# Computed variants of a nanobody against a molluscan UspA domain

Target, a UspA domain-containing protein from Mollusca: MARADASRVVALAIDESEHSDNAFHWYCDHIHKHGDYLLLIHIPESYDFTMASPAVVEQLLKELEERVDNLEKKYRDRLLNKRISGKFRTACGKPGEKIVSIAREEGATLIITGTRGLGKFRRTIMGSVSDYIVHHASVPVLVCRWKQKDDTKS
Starting binder, a nanobody: EVQLLESGGGLVQPGGSLRLSCAASGRTDTILFMAWFRQAPGKERELVSEIFWDGSTNYADSVKGRFTISRDNSKNTLYLQMNSLKPEDTAVYYCNASALGGSKRRDYWGQGTLVTVSS

Modelled complex:
């Protein structure tokens, strides 16, 4: 099903964390409607390239490419297994801002995000990304929480 | 799916200045960095300067202090301010963007703009 034919476009913010896994499965189990188009949005963590040697820059860019590639393949397989139409979008910049702007650009009518956020290096600012999305999105926002006994996991 | 269009090249005397522009269009929000390269006749293409999505920059030693790279994200336009130009700066200048196309990094190039420095 092409996006133009979808009855609803749902944006789901994803990263490599288990919180993202839980949000995807929760969407599939509890929110999904036949004919949904799932817009998977990933904003990779920014690297500091200041004073980095050409070799270090290339190493960091290759690492980024591998992480993004692995994440896209993971979710592409998930979409196929669940028979859900969708696509993967990535952008570079501030996560909250880019998630909102991409969702608006693609016509999403719902944004779903997790509680522990969108990167392993950002656990102390996870609330700021969710807060930005909640305060700046022009569509409903669902913050998917999965309470666990040990919140130190990311 | 990134398109790049350079402008601003021309003929200038030694010591003069030029400002190159590169308009980017398409999926510009996936750009990891943009760069200027140049290729003089009979020589290999070489990096002149680059700017990353966090705003950090690098310059070739031969242009440090004379050239300034900048980017206006609101216009998706890359600039190269070239001052104190030398005959050795004569080359075709190419705009380059490295972006994530889906999961893989890809390079995009403009057609080039000629800069000639001669008396």
């Amino acid at each position: 099903m092409a996006r133009a034919d979808a009855s609803r476009v749902v944006a789901l913010a994803i990263d490599e964390s288990e919180h993202s896994d839980n949000a995807f499965h929760w969407y599939c189990d509890h929110i999904h409607k036949h004919g949904d188009y799932l817009l998977l949005i990933h904003i990779p963590e920014s690297y500091d390239f200041t004073m980095a040697s050409p070799a270090v820059v290339e190493q960091l860019l290759k690492e980024l490419e591998e992480r993004v590639d692995n994440l896209e393949k993971k979710y592409r397989d998930r979409l196929l297994n669940k028979r859900i139409s969708g696509k993967f979008r990535t952008a570079c910049g501030k996560p909250g801002e880019k998630i909102v702007s991409i969702a608006r650009e693609e016509g999403a009518t719902l944004i779903i995000t997790g509680t522990r956020g969108l990167g392993k290096f950002r656990r102390t600012i996870m609330g700021s990304v969710s807060d930005y999305i909640v305060h700046h999105a022009s569509v409903p926002v669902l913050v998917c929480r999965w309470k666990q006994k040990d919140d130190t996991k990311s | 799916e990134v398109q790049l269009l350079e402008s601003g090249g021309g003929l200038v005397q030694p010591g003069g200045s030029l400002r190159l522009s590169c308009a980017a269009s398409g999926r510009t929000d996936t750009i990891l960095f943009m760069a200027w390269f140049r290729q003089a006749p009979g020589k290999e293409r070489e990096l002149v300067s680059e700017i990353f999505w966090d705003g950090s920059t690098n310059y070739a030693d031969s242009v440090k202090g004379r050239f300034t790279i900048s980017r206006d994200n609101s216009k998706n336009t890359l600039y190269l301010q070239m001052n104190s130009l030398k005959p050795e700066d004569t080359a075709v200048y190419y705009c380059n963007a490295s972006a994530l196309g889906g999961s893989k990094r890809r390079d995009y190039w403009g057609q080039g703009t000629l800069v000639t420095v001669s008396s």

Residues are numbered sequentially along each chain. Every structure and every effect on binding described here was computed from models, and none has been tested in the laboratory.

The modelled site on the target combined three surfaces. A helical stretch from Pro54 to Lys73 offered nonpolar Val57, Leu61, Leu64 and Val68 among acidic Glu58, Glu65, Asp69 and Glu72. A loop from Glu45 to Ser53 included Phe49, and a strand edge ran from Phe88 to Cys92. On the starting binder, the first CDR (Arg27 to Phe33) faced Leu61, Leu64 and the strand edge. The second (Phe52 to Ser56) covered Phe49 and Val57. The third (Leu100 to Arg105) reached the acidic helix, where binder Arg105 formed a salt bridge with target Glu58.

1. The first variant carried the mutation phenylalanine 52 to asparagine and was inferior by the score. In the starting design, Phe52 of the second CDR lay against target Phe49 and Val57. The variant had no dependable modelled placement, so its new contacts could not be read. A likely reason is polarity: asparagine is a poor match for two nonpolar neighbors. The starting design remained the current lead.

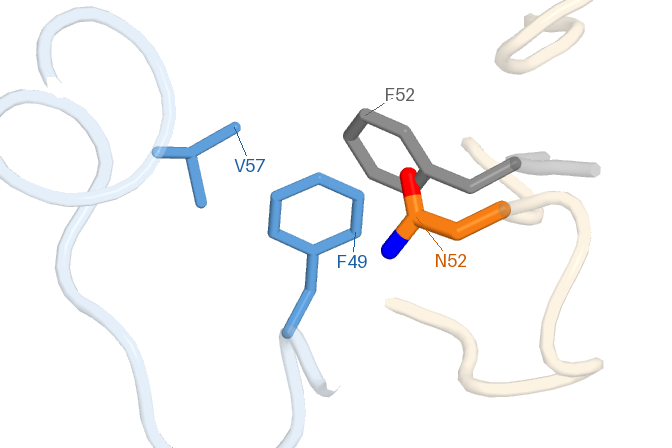
Phenylalanine 52 (gray) to asparagine (orange), with target Phe49 and Val57 in blue. The close-ups each come from a single predicted structure, whose polar contacts are dashed; the text goes by what most predictions agree on, which may be fewer bonds.

2. Serine 103 to leucine, in the third CDR, underperformed in silico. Ser103 had hydrogen-bonded to target Asp69 and Glu72 on the acidic helix. Leucine cannot make such bonds with its side chain, which may explain the loss, although the variant's own pose was too uncertain to inspect. Serine stayed.

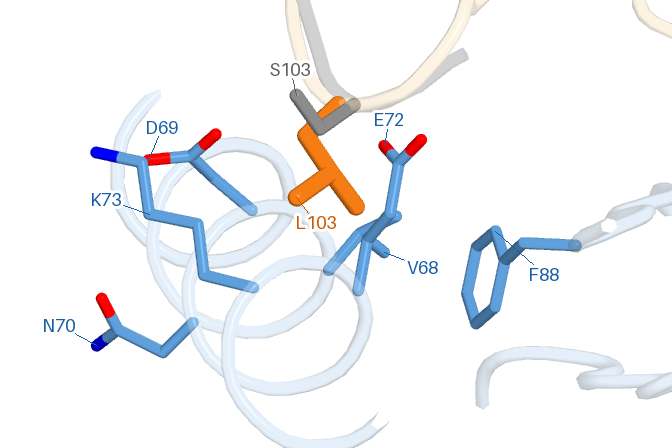
Serine 103 to leucine, laid onto the earlier design's pose, near target Val68, Asp69 and Glu72.

3. Phenylalanine 52 to valine was superior by the score and became the current lead. Val52 still rested against target Phe49 and Val57, so a smaller nonpolar side chain was apparently enough here. Elsewhere, binder Leu32 gained contact with target Leu61, and binder Leu47 and Glu50 with Pro54. In exchange, binder Asp29 lost its salt bridge with target Arg89, and Leu100 its contact with Val68. The model does not show which of these shifts mattered.

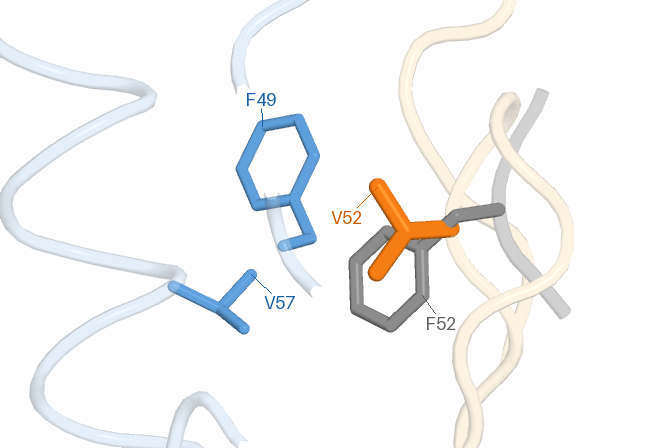
Phenylalanine 52 to valine, with target Phe49 and Val57.

4. With Val52 in place, serine 103 to valine was strongly disfavored by the calculation. In the current lead, Ser103 hydrogen-bonded to target Asp69 and also touched Val68 and Glu72. Valine is close to serine in size but has no hydroxyl, so the missing polarity is the probable fault. No reliable pose was available to confirm it, and Ser103 was kept.

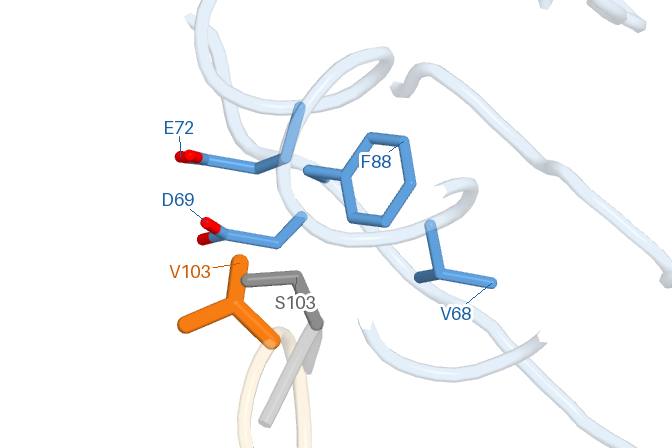
Serine 103 to valine, near target Val68, Asp69, Glu72 and Phe88.

5. Leucine 32 to isoleucine, in the first CDR, was inferior by the score. Both side chains contacted target Leu61 and Cys92. The variant even regained the salt bridge between binder Asp29 and target Arg89, though Asp29 also came near the like-charged Glu105, and binder Asn58 lost its contact with Ser53. These mixed changes do not clearly explain the result. Leu32 remained in the lead.

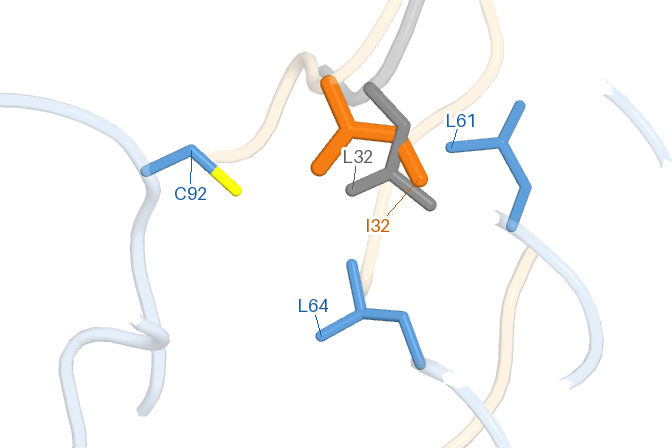
Leucine 32 to isoleucine, with target Leu61, Leu64 and Cys92.

6. Lysine 104 to leucine, in the third CDR, fell far behind the current lead in silico. Lys104 had made only light contact with target Glu65 and Asp69, but both are acidic. Leucine removes the positive charge that suits them, a plausible cause of the drop. The variant's placement was not trustworthy enough to show more, and the lysine was retained.

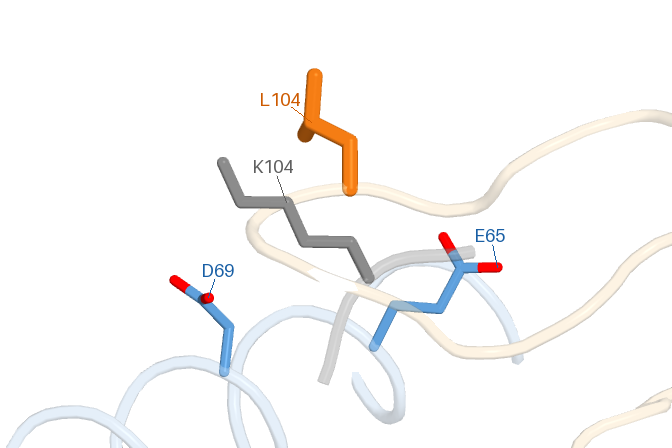
Lysine 104 to leucine, with target Glu65 and Asp69.

7. Valine 52 to glycine was heavily disfavored by the calculation. It removed the side chain that had lain against target Phe49 and Val57. Glycine has nothing to fill that space, which probably accounts for the result, although the model could not place the variant with confidence. The lead kept Val52.

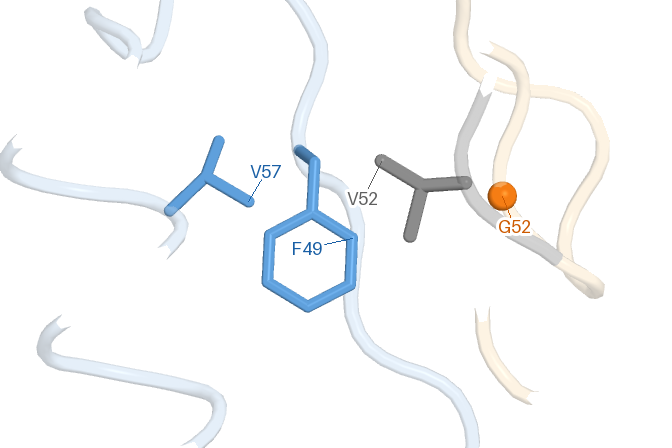
Valine 52 to glycine, with target Phe49 and Val57.

8. Tryptophan 53 to isoleucine, in the second CDR, scored about level with the current lead and was not adopted. Trp53 had spread across target Ser46, Phe49, Leu64 and Cys92, whereas Ile53 kept only Cys92. The smaller side chain explains the lost contacts, but nothing in the model shows what made up for them.

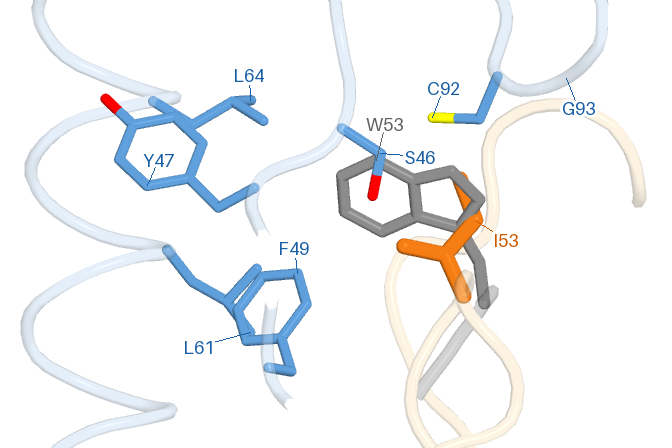
Tryptophan 53 to isoleucine, near target Ser46, Phe49, Leu64 and Cys92.

9. Aspartate 54 to tryptophan underperformed in silico by a wide margin. The side chain of Asp54 had hydrogen-bonded to the backbone of target Phe49, despite sitting near the like-charged Asp48. Tryptophan is far bulkier and may not have fitted in the same space. The variant gave no firm pose against which to check this, and Asp54 stayed.

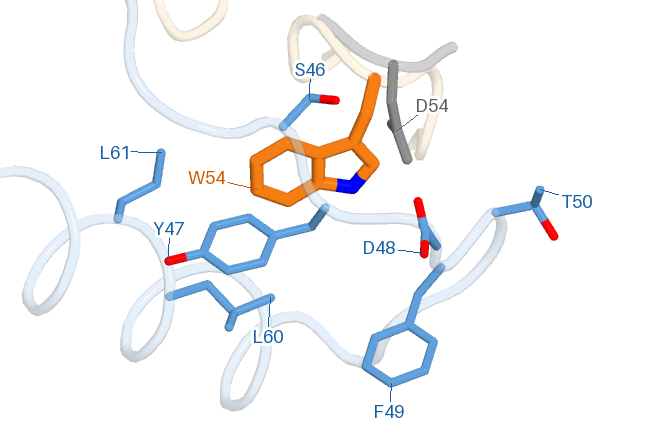
Aspartate 54 to tryptophan, near target Asp48, Phe49 and Thr50.

10. Lysine 104 to tyrosine was far inferior by the score. The starting point was again a lysine lightly touching target Glu65 and Asp69. Tyrosine is polar at its tip but carries no positive charge, so the loss of charge beside two acids is again the likeliest explanation. Its modelled position was too unsure to add detail. Lys104 was carried on.

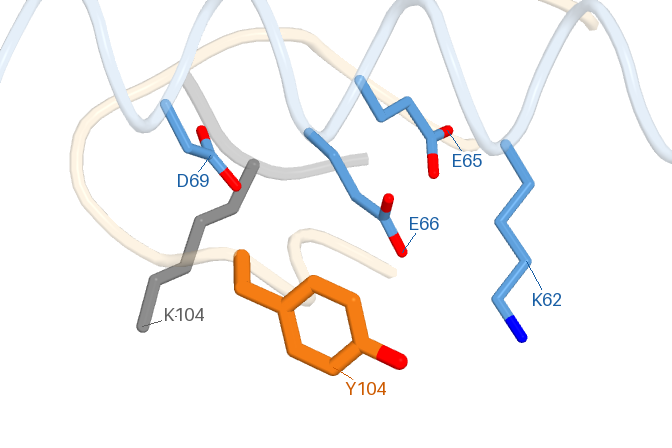
Lysine 104 to tyrosine, with target Lys62, Glu65, Glu66 and Asp69.

11. Leucine 32 to phenylalanine was strongly disfavored by the calculation. Leu32 had nestled against target Leu61 and Cys92. Phenylalanine is also nonpolar, so greater size is a more plausible objection than polarity, but without a confident pose this could not be verified. The lead was unchanged.

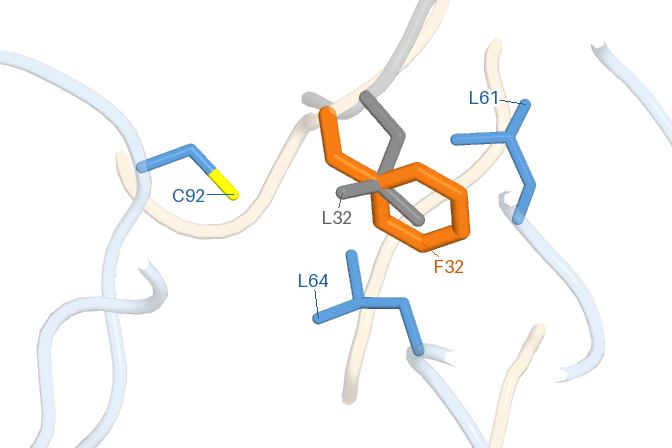
Leucine 32 to phenylalanine, with target Leu61, Leu64 and Cys92.

12. Threonine 30 to proline, in the first CDR, trailed the current lead by a large margin in silico. Thr30 had only grazed target Thr90 and Cys92, so its direct contacts do not explain so large a drop. Proline restricts the backbone, and that may have disturbed the loop. No settled pose was obtained, and Thr30 was kept.

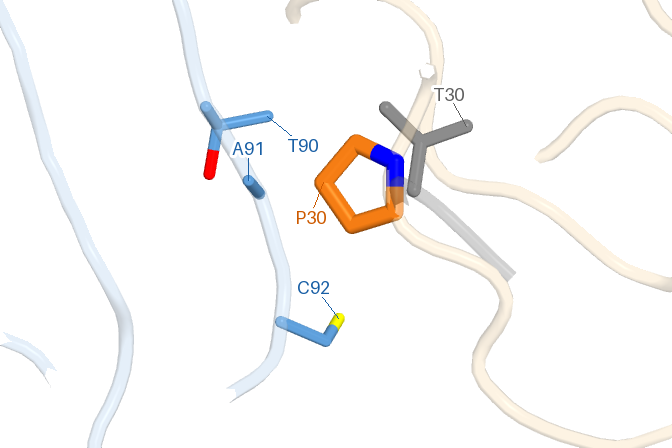
Threonine 30 to proline, laid onto the earlier design's pose, with target Thr90, Ala91 and Cys92.

13. Glycine 102 to proline, in the third CDR, was far inferior by the score. Gly102 had made slight contact with target Val68 and Thr90, too little to account for the result. Replacing the most flexible residue with a rigid one may have altered the loop, though the variant's uncertain placement leaves this open. The glycine stayed.

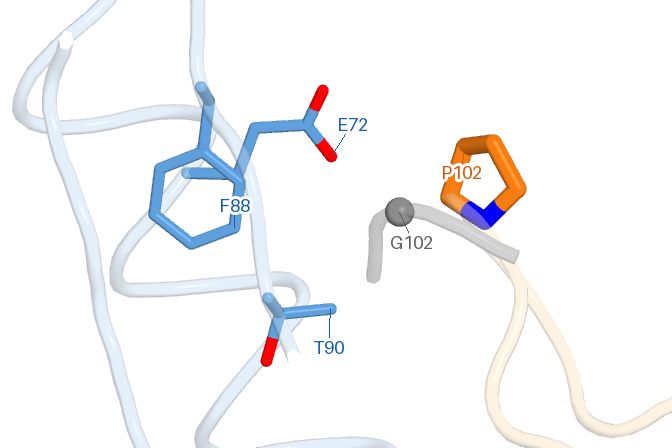
Glycine 102 to proline, with target Glu72, Phe88 and Thr90.

14. Asparagine 58 to methionine was disfavored by the calculation, and by a large amount. The side chain of Asn58, at the end of the second CDR, had hydrogen-bonded to the backbone of target Ala52 and rested against Ser53 and Pro54. Methionine is nonpolar and a poor replacement for that bond, the likely reason for the decline. Its own contacts could not be modelled reliably, and Asn58 remained.

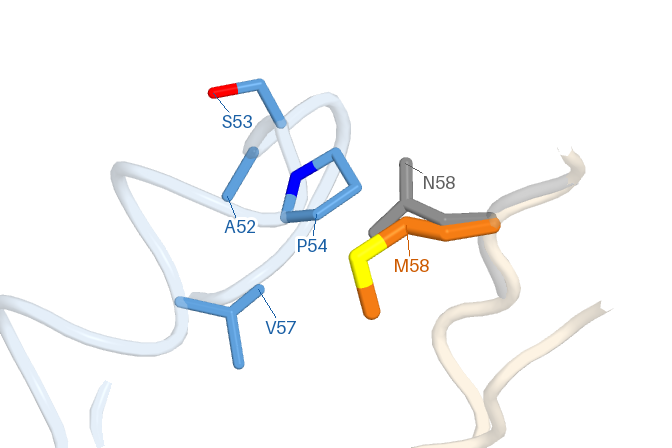
Asparagine 58 to methionine, laid onto the earlier design's pose, with target Ala52, Ser53, Pro54 and Val57.

15. Phenylalanine 33 to arginine, in the first CDR, greatly outperformed the current lead in silico and replaced it, joining Val52. Phe33 had lain against target Leu61, and Arg33 did the same. Binder Leu32 also gained contact with target Leu64, and Leu100 with Val68. A polar side chain may simply suit this position better than an aromatic one, but the modest contact changes do not fully explain so large a gain.

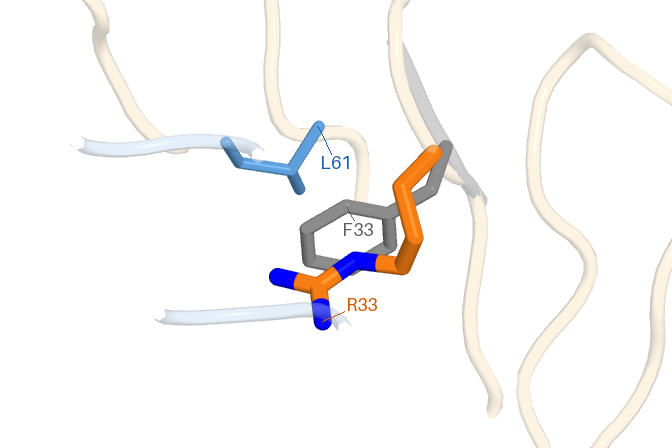
Phenylalanine 33 to arginine, with target Leu61.

16. Isoleucine 31 to tyrosine was inferior by the score. Both residues made only faint contact with target Cys92. Nearby, however, binder Arg33 lost its contact with Leu61, and binder Arg105 its salt bridge with Glu65. The larger tyrosine may have shifted its surroundings. Ile31 was kept.

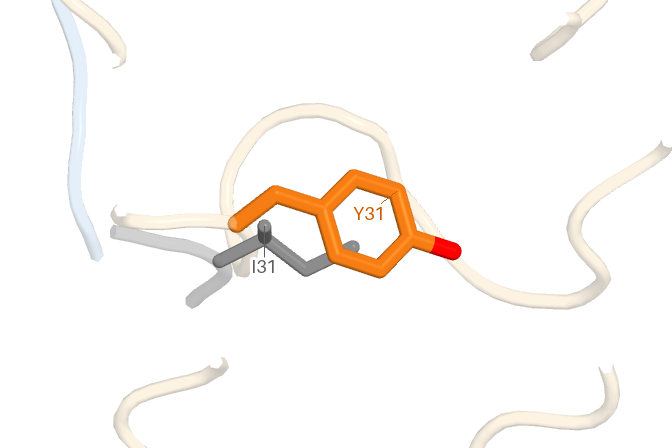
Isoleucine 31 to tyrosine, with no target residue close enough to be drawn.

17. Arginine 33 to threonine came out about even with the current lead, which was left as it was. Thr33 touched target Val57 and Leu61 only lightly, and the contacts of binder Leu32 with Leu64 and of Leu100 with Val68 disappeared. Since threonine is uncharged, a positive charge does not appear essential here.

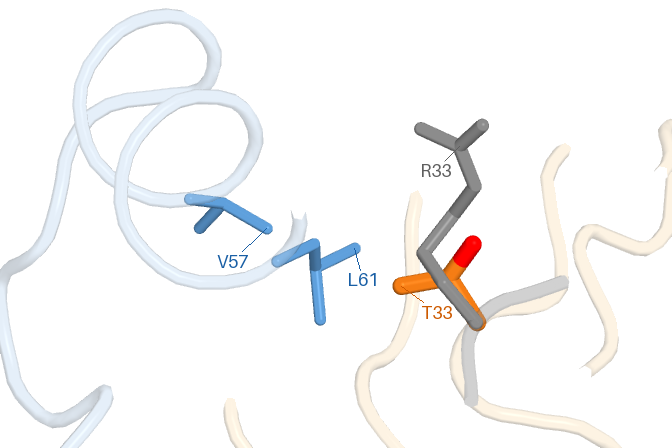
Arginine 33 to threonine, with target Val57 and Leu61.

18. Leucine 32 to glycine was rated roughly equal to the current lead, so Leu32 stayed. Leucine had contacted target Leu61, Leu64 and Cys92, and glycine, lacking a side chain, only skimmed Cys92. Binder Leu100 moved onto Leu64 and Glu65 but left Val68 and Thr90, while Asp54 lost its hydrogen bond to the backbone of Phe49. Leu100's new contacts may have offset some of the losses.

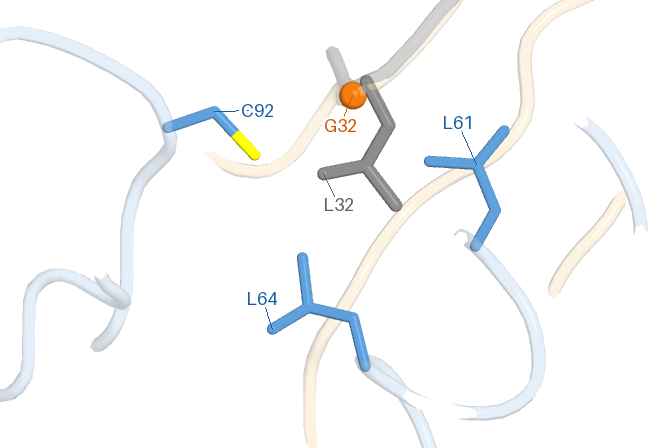
Leucine 32 to glycine, with target Leu61, Leu64 and Cys92.

The best design overall was the fifteenth variant, carrying Val52 and Arg33. It was far superior to the starting design by the score, and its modelled interface was held with moderate confidence.

Final binder: EVQLLESGGGLVQPGGSLRLSCAASGRTDTILRMAWFRQAPGKERELVSEIVWDGSTNYADSVKGRFTISRDNSKNTLYLQMNSLKPEDTAVYYCNASALGGSKRRDYWGQGTLVTVSS

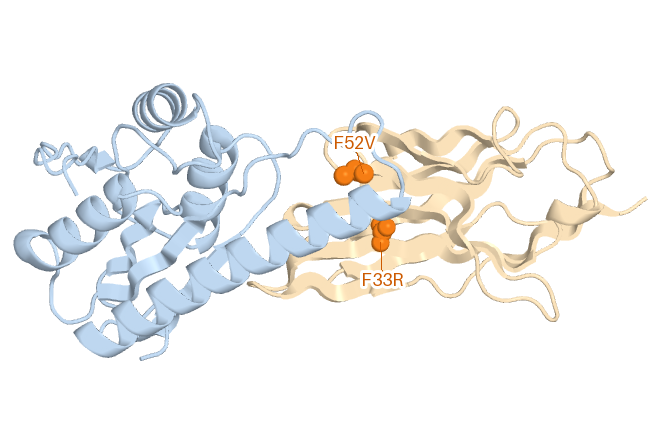
The whole final complex, with the target in pale blue, the binder in pale orange and the side chains that differ from the start as orange spheres.

What did this target want from a binder? Against Phe49 and Val57, the predictions favored a mid-sized nonpolar residue at position 52: valine surpassed phenylalanine, while asparagine and glycine lost ground. Along the acidic helix, they favored serine at 103, able to hydrogen-bond to Asp69, and positively charged lysine at 104. Nonpolar replacements at 103, and uncharged ones at 104, were best avoided. Arg105, with its salt bridges to Glu58 and Glu65, looked valuable but was never varied.

In the second CDR, the predictions favored keeping Asn58 and Asp54, both of which hydrogen-bonded to the target's backbone. Trp53 made broad contact, yet isoleucine did about as well. In the first CDR, position 33 favored arginine or threonine over phenylalanine. Position 32 is harder to read: phenylalanine and isoleucine did worse before Arg33 was present, whereas glycine matched leucine after it. Tyrosine at 31 and proline at 30 or 102 were also disfavored, a caution that residues with little direct contact can still matter.